# Tuning an antibody against a bacterial S4 domain protein

A glutamate sits in a loop of our target, a bacterial RNA-binding S4 domain-containing protein, with only a glycine between it and a second glutamate. The site also includes a helix bearing methionine, leucine and valine. Our binder is an antibody Fv. Every structure and outcome here comes from computation, with no experiment behind it.

Target: MEIKLRDEYIKLGQALKAANLVDSGVMAKLVIQDGMVTVNGEVEYQRGKKLVDGDIVSLEGEIIKIVK

Starting antibody: VH: QVQLVQSGAEVKKPGASVKVSCKASGYTVGVAHIHWVRQAPGQGLEWMGRIILANGNTKYAPRLQDRVTMTRDTSTSTVYMELSSLRSEDTAVYYCARLLQKGGILMIVWGQGTTVTVSS VL: DVVMTQSPLSLPVTLGQPASISCKSSQSVLDIGGFTYLNWFQQRPGQSPRRLIYKVSNLDSGVPDRFSGSGSGTDFTLKISRVEAEDVGVYYCMQLNDSRMTFGQGTRLEIK

Co-folded model of the target and the binder:
């Protein structure tokens, strides 16, 4: 799945919601803080992590690629 | 601790429908993404689709999309796979599976399988 | 769509001898941060699939070290250095691509 950037970046929590992998910002926060989300293969704990072109997010085996 | 428990075996006639359940439990079950995979006798594994427990969003294999429907009940953490217009080639073991990711490690948990027999 | 092609589809092996299974993907397998997301599964008769290897070459918990995986891009290999009787079953490569699990056709390993 791909998310096209509208600005310079998208925040990690926003990306999970935009990809329909979670149903709310509360759920996005919970899964990120529980260490269930990776960015570029590394566990990410910050919901506000800025994602740019080429970043790859994963949750529960689902993949989001950020593209400009 | 993560478990997937499926409903029991089914025997169906051609043209009928079957609905298999998969009850999920354990770590962060509310965010589970549940896949369905089937295996006909002597054949390989065929991915059927995936449902997201939290919001009910689905994705289906193109080959099956006209006949498969996946639903969920969040109060019981149960997902359902319904296959309609059954044919003899739908005889298979049907598995649910969860791809749980934590700490950068992706785990795969399988249900025990549900045998569906479609008599010709 | 991505297609995963295994060879051979049938692999009779003498006990104690090595075995090798090839998996070829029609497109490069997903690589995230230098890690290639290619899995190998074993399915013993009458059982659910069991993961053996993840990220090409990492053994899953409890998997004997006679199993190994290698490869990159589109070409991957599962090896068993010395086949034992308990290794009988069907072996699948698998990748996640666009929210779907894509399996190879399976390789049936038998003791001859």
């Amino acid at each position: 799945m791909e998310i096209k950037l509208r600005d310079e970046y998208i925040k990690l929590g926003q990306a999970l919601k935009a990809a329909n992998l979670v149903d709310s910002g509360v759920m996005a926060k919970l899964v990120i803080q529980d260490g269930m989300v990776t960015v570029n293969g590394e566990v990410e704990y910050q919901r506000g992590k800025k994602l740019v072109d080429g970043d790859i997010v994963s949750l529960e085996g689902e993949i989001i690629k950020i593209v400009k | 601790q993560v478990q997937l428990v499926q409903s029991g075996a089914e025997v169906k006639k051609p043209g009928a429908s079957v609905k298999v359940s998969c009850k999920a439990s354990g770590y962060t079950v509310g965010v589970a993404h549940i896949h369905w995979v089937r295996q006909a006798p002597g054949q390989g594994l065929e991915w059927m689709g995936r449902i997201i427990l939290a919001n009910g969003n689905t994705k289906y294999a193109p080959r099956l999309q006209d006949r498969v429907t996946m639903t969920r009940d969040t109060s019981t953490s149960t997902v359902y796979m319904e296959l309609s217009s059954l044919r003899s080639e739908d005889t298979a073991v049907y598995y649910c599976a969860r791809l749980l990711q934590k700490g950068g490690i992706l785990m795969i948990v399988w249900g025990q399988g549900t045998t569906v027999t479609v008599s010709s | 769509d991505v297609v995963m092609t295994q060879s051979p589809l049938s692999l009779p092996v003498t006990l104690g001898q090595p075995a090798s299974i090839s998996c070829k993907s029609s497109q490069s397998v997903l690589d995230i941060g230098g890690f290639t997301y290619l899995n190998w599964f074993q399915q013993r008769p009458g059982q659910s699939p069991r993961r053996l290897i993840y990220k090409v070459s990492n053994l899953d918990s409890g998997v004997p070290d006679r199993f190994s995986g290698s490869g990159s891009g589109t070409d991957f290999t599962l090896k068993i250095s010395r086949v034992e009787a308990e290794d009988v079953g069907v072996y699948y490569c698998m990748q996640l691509n666009d929210s779907r699990m894509t399996f190879g056709q399976g390789t049936r390993l038998e003791i001859k």

H: and L: mark the antibody's heavy and light chains, and target residues have no prefix. Numbering runs sequentially along each chain.

At the start, H:R98 and H:R50 form salt bridges with the two glutamates, E60 and E62 respectively. The first heavy-chain loop lies against M27, V31 and M36, while the first light-chain loop meets N40, I56 and I63. Each mutant is compared with the parent sequence, the best design so far.

1. Does H:R98Y + L:L96V at least match the parent sequence in predicted binding? No, it falls short. The arginine's salt bridge to E60 gives way to a glancing tyrosine contact, while L:V96 rests against G61 as the leucine did. The lost charge pair is the likelier cause, though the two mutations are not separated.

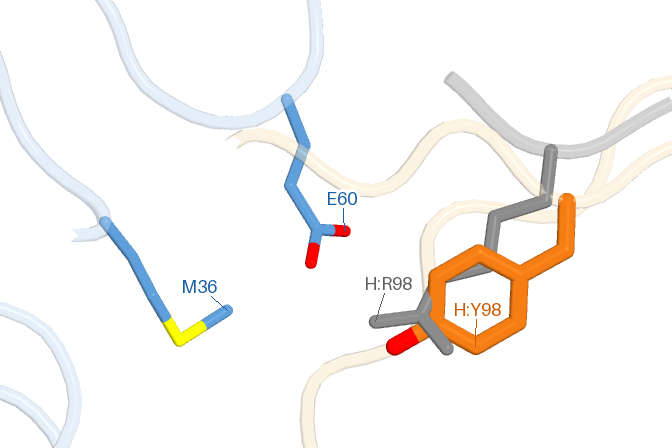
H:R98Y beside M36 and E60, with the old side chain gray, the new one orange and target residues blue. Each close-up shows one of several predicted models, with close polar atoms joined by dashes; the text follows the consensus of the predictions, so the two can differ.

2. Does H:R50N compromise predicted binding? Yes, it does. Asparagine is shorter than arginine and uncharged, and the salt bridge to E62 disappears with no lasting contact in its place. H:H33 and H:I52 also lose L21, and L:L30 loses I63, which suggests that the arginine helps seat the wider interface.

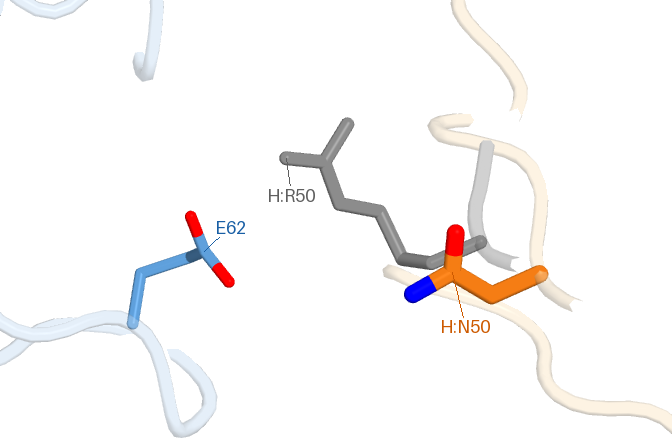
H:R50N with the target's E62.

3. Which direction does modelled binding move with L:I32F + L:G33D? Sharply downward. L:I32 lies against N40, I56 and I63, whereas phenylalanine keeps only I63. The new aspartate reaches I56, but L:L30 slips off I63. An aromatic ring may fit this surface less well than a branched side chain, although either mutation could be responsible.

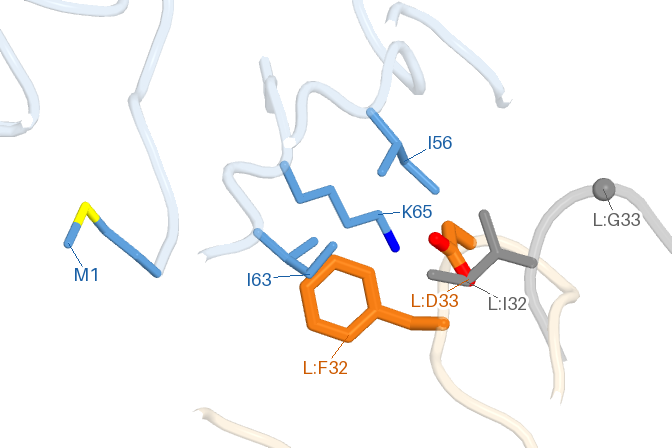
L:I32F + L:G33D near I56, I63 and K65, with the old binder overlaid on the new pose.

4. Is H:R98D expected to improve or worsen binding? It worsens it greatly. The mutant has no reliable predicted placement on the target, so its contacts cannot be read. Replacing E60's positive partner with a negative one plausibly turns attraction into repulsion.

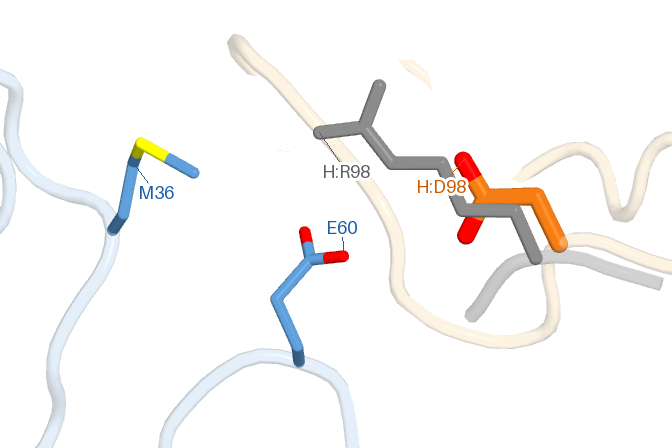
H:R98D near M36 and E60, with the mutant overlaid on the earlier design's pose.

5. Does H:T28F hurt binding in the prediction? It doesn't; it strengthens it. Threonine touches only M36, while phenylalanine spreads across M27, L30, V31, D34 and M36. Covering this largely nonpolar patch with a broad ring probably explains the gain, and a salt bridge also appears between H:K102 and D34. This mutant becomes the parent sequence.

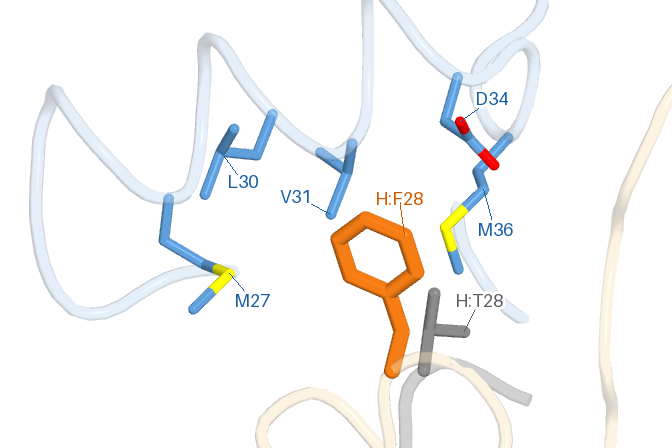
H:T28F with M27, L30, V31, D34 and M36.

6. Is H:H33T + L:G33D predicted to bind at least as well as the parent sequence? Yes, and it surpasses it. H:T33 keeps the backbone hydrogen bond to E60 but sheds histidine's packing against E60 and E62, and H:I52 now reaches E62. L:D33 meets I56 where glycine only grazed N40, while L:L30 loses I63 and L:I32 loses N40. Neither mutation can take sole credit, but L:G33D is evidently tolerable here, which casts suspicion on L:I32F in mutant 3. Both mutations carry forward.

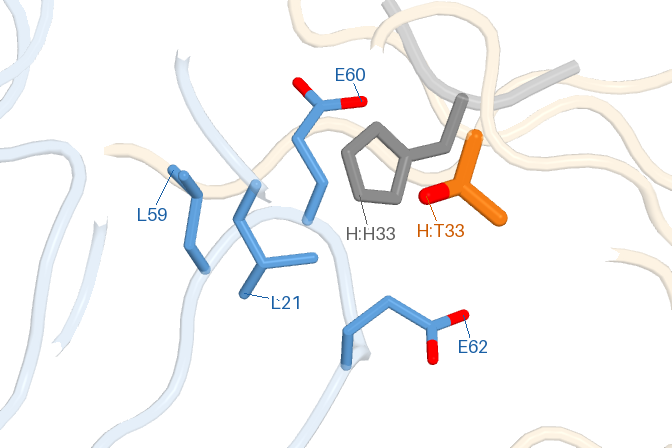
H:H33T with L21, L59, E60 and E62.

7. Does H:L100D compromise computed binding relative to the parent sequence? Yes, severely. The leucine only brushes M36 and E60, but aspartate puts a negative charge close to E60. Repulsion is the likely explanation: even a position with little direct contact can be sensitive to charge.

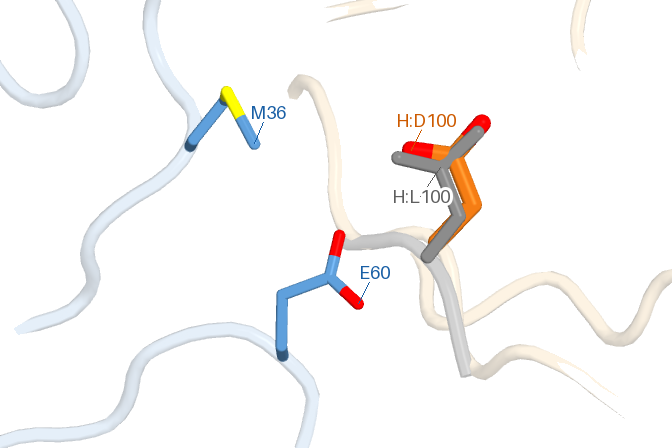
H:L100D beside M36 and E60.

8. Which way does predicted binding go with H:G103E? Nowhere; it stays about flat. The backbone hydrogen bond with G35 survives, and the glutamate adds packing and a hydrogen bond to Y45. The cost of drawing a charged group out of water may offset those gains. The parent sequence keeps its glycine.

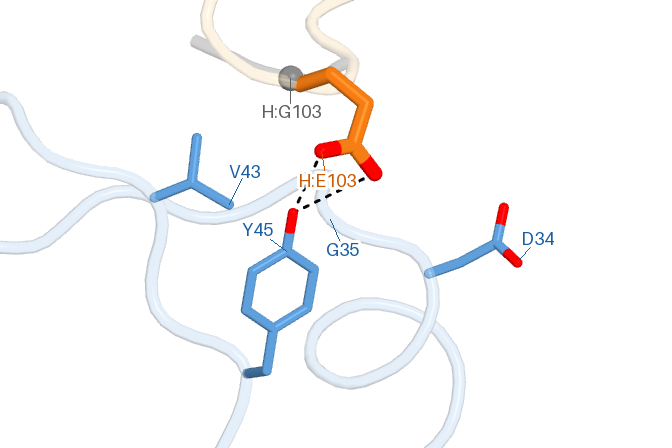
H:G103E with D34, G35, V43 and Y45.

9. Does H:T33A + H:R50K improve or worsen modelled binding? It worsens it by a wide margin. Lysine still forms a salt bridge with E62, but H:A33 loses the backbone hydrogen bond to E60. H:I52 leaves L21 and H:N55 loses its bond to the N20 backbone, despite new contacts elsewhere with V22, S58 and E60. Alanine has the same backbone atoms as threonine, so the loops have probably shifted, through either mutation or both.

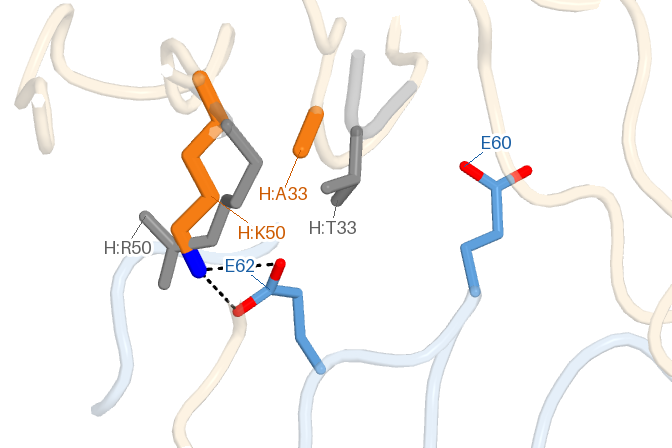
H:T33A + H:R50K beside E60 and E62.

10. Is binding expected to suffer with H:R98V? Yes, badly. Valine is small and nonpolar and cannot replace the salt bridge to E60. The modelled complex is too uncertain to describe new contacts. With tyrosine, aspartate and valine all falling short, the common thread appears to be loss of the long, positive side chain.

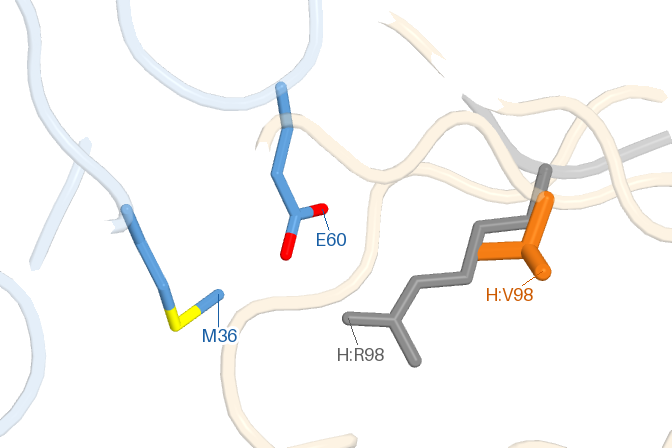
H:R98V near M36 and E60, with the mutant superimposed on the earlier design's pose.

11. Does H:L99F clear the bar set by the parent sequence? No, its predicted binding is weaker. Leucine and phenylalanine both make only marginal contact with E60, so the contacts do not explain the drop.

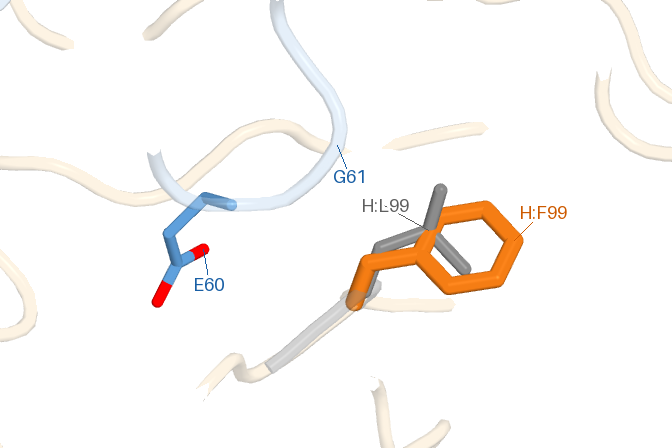
H:L99F beside E60 and G61.

12. Does H:A32K compromise binding in the model? Yes, heavily. Alanine only skims E60, whereas the lysine's backbone forms a hydrogen bond to it, and H:L106 gains E60 and G61. No new salt bridge forms, however, and H:F28 loses L30 and D34 while H:Y27 loses D34. The longer side chain may disturb the way these aromatic residues sit on the helix.

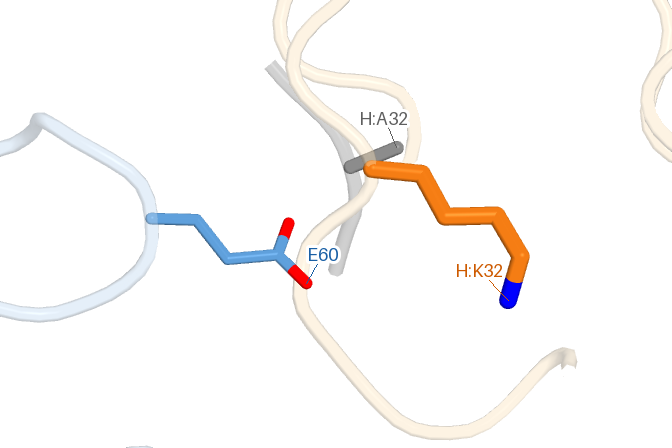
H:A32K with the target's E60.

13. Where does predicted binding move with H:F28T + H:L99K? Far downward. Threonine retains V31 and M36 but gives up M27, L30 and D34, and H:Y27 loses M36. H:K99 merely grazes E60 and G61, without pairing its charge. Undoing the gain from mutant 5 probably accounts for part of the fall, and the lysine may add to it.

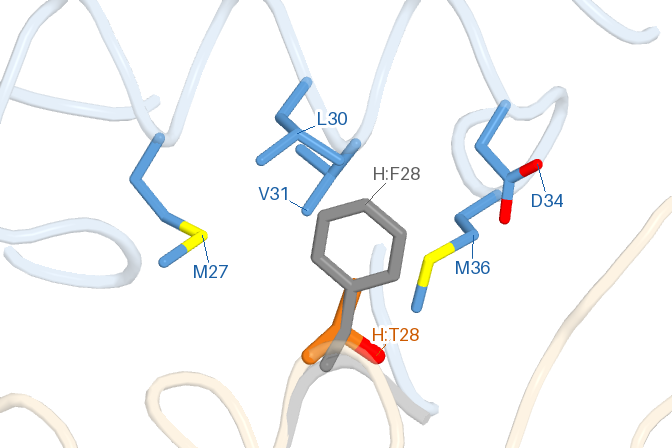
H:F28T with M27, L30, V31, D34 and M36.

14. Does H:I52W make computed binding better or worse? Much worse. Tryptophan touches L21 and E62 just as isoleucine does, but H:T33 loses its backbone hydrogen bond to E60. The H:Q101 backbone bonds to E60 instead, and H:L106 meets G61. The bulky ring seems to change how the antibody holds the acidic loop.

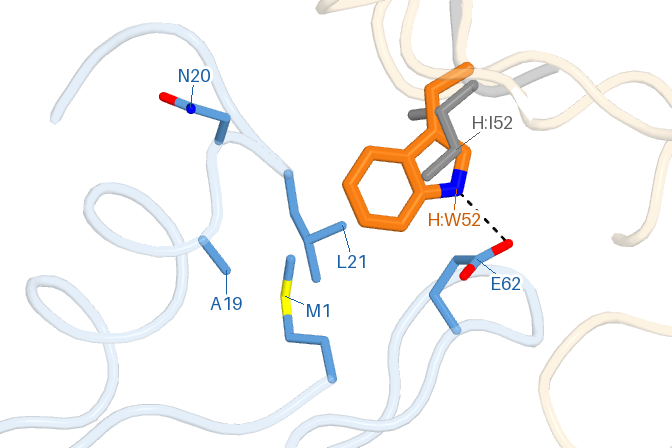
H:I52W among A19, N20, L21 and E62.

15. Does L:D31N weaken predicted binding? It doesn't; it improves it. Both residues only brush I63, and the contact gained lies elsewhere, where H:R50 now nestles against E62 as well as pairing with its charge. Removing a negative charge may help against an acidic site, but the local contacts offer no clear explanation. The mutation joins the parent sequence.

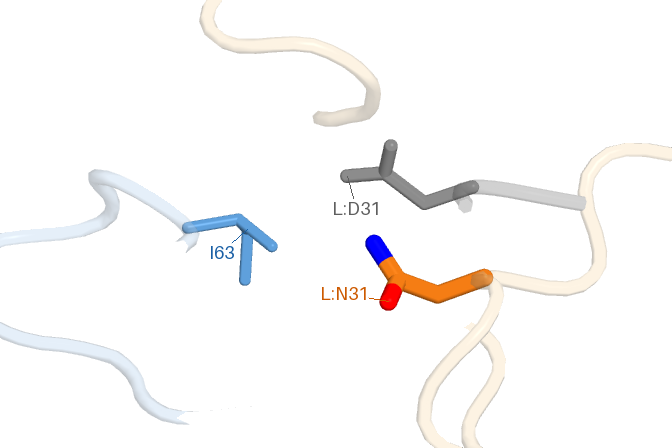
L:D31N with the target's I63.

16. Is H:V31N expected to bind at least as well as the parent sequence? No, it falls short. The valine lies against the target's M27 and V31. Asparagine keeps M27 and adds a hydrogen bond to the L21 backbone, but loses V31. Nonpolar contact with the helix appears to be worth more here than the new polar bond.

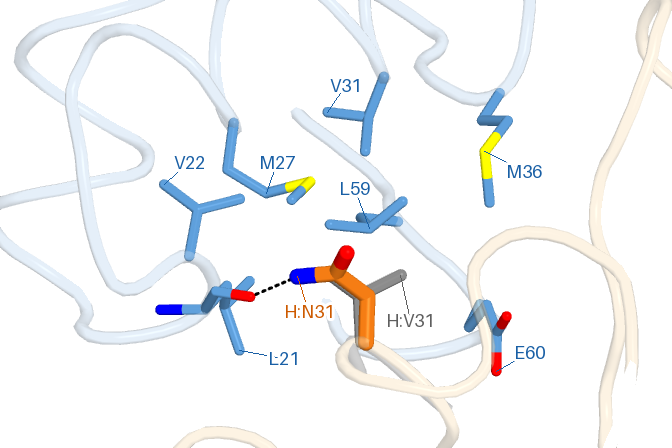
H:V31N with L21, M27, V31 and nearby target residues.

17. Does H:Y27D + H:Q101S compromise modelled binding? Yes, it does. Tyrosine forms a hydrogen bond to D34 and rests against D34 and M36, while aspartate makes no stable contact and may be repelled by D34. H:Q101 only skims the target in this parent sequence, as does the serine replacing it. The lost tyrosine is therefore the likelier cause, though it is not tested alone.

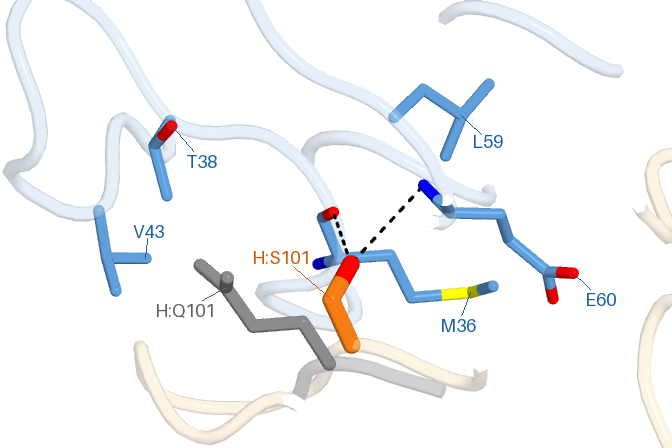
H:Q101S with M36, T38, V43, L59 and E60.

The best design is mutant 15, which carries H:T28F + H:H33T + L:D31N + L:G33D. Its predicted binding is far better than that of the starting antibody, and its interface is modelled with confidence.

Final antibody: VH: QVQLVQSGAEVKKPGASVKVSCKASGYFVGVATIHWVRQAPGQGLEWMGRIILANGNTKYAPRLQDRVTMTRDTSTSTVYMELSSLRSEDTAVYYCARLLQKGGILMIVWGQGTTVTVSS VL: DVVMTQSPLSLPVTLGQPASISCKSSQSVLNIDGFTYLNWFQQRPGQSPRRLIYKVSNLDSGVPDRFSGSGSGTDFTLKISRVEAEDVGVYYCMQLNDSRMTFGQGTRLEIK

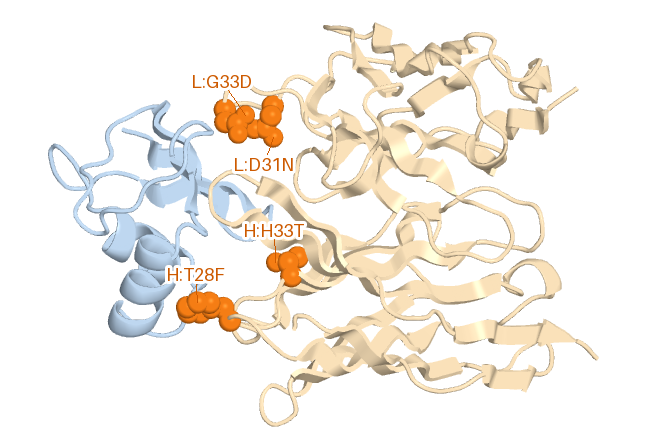
The final complex, with the target pale blue, the binder pale orange and the side chains that differ from the start as orange spheres.

So what does this target want? The predictions favor arginines at H:98 and H:50, paired with E60 and E62. Around them, they favor threonine at H:33, whose backbone bonds to E60, and isoleucine at H:52 against L21 and E62. The helix and neighboring M36 suit aromatic and nonpolar side chains: phenylalanine at H:28, valine at H:31 and probably tyrosine at H:27, with H:K102 supplying a positive partner for D34. On the light chain, the favored combination is isoleucine at L:32 against I56 and I63, flanked by a neutral asparagine at L:31 and an aspartate at L:33.

The predictions argue against negative charge near E60, at H:98 or H:100, and against larger side chains at H:32, H:52 and H:99. They also give little reason to chase extra hydrogen bonds, especially at the expense of nonpolar contact with the helix.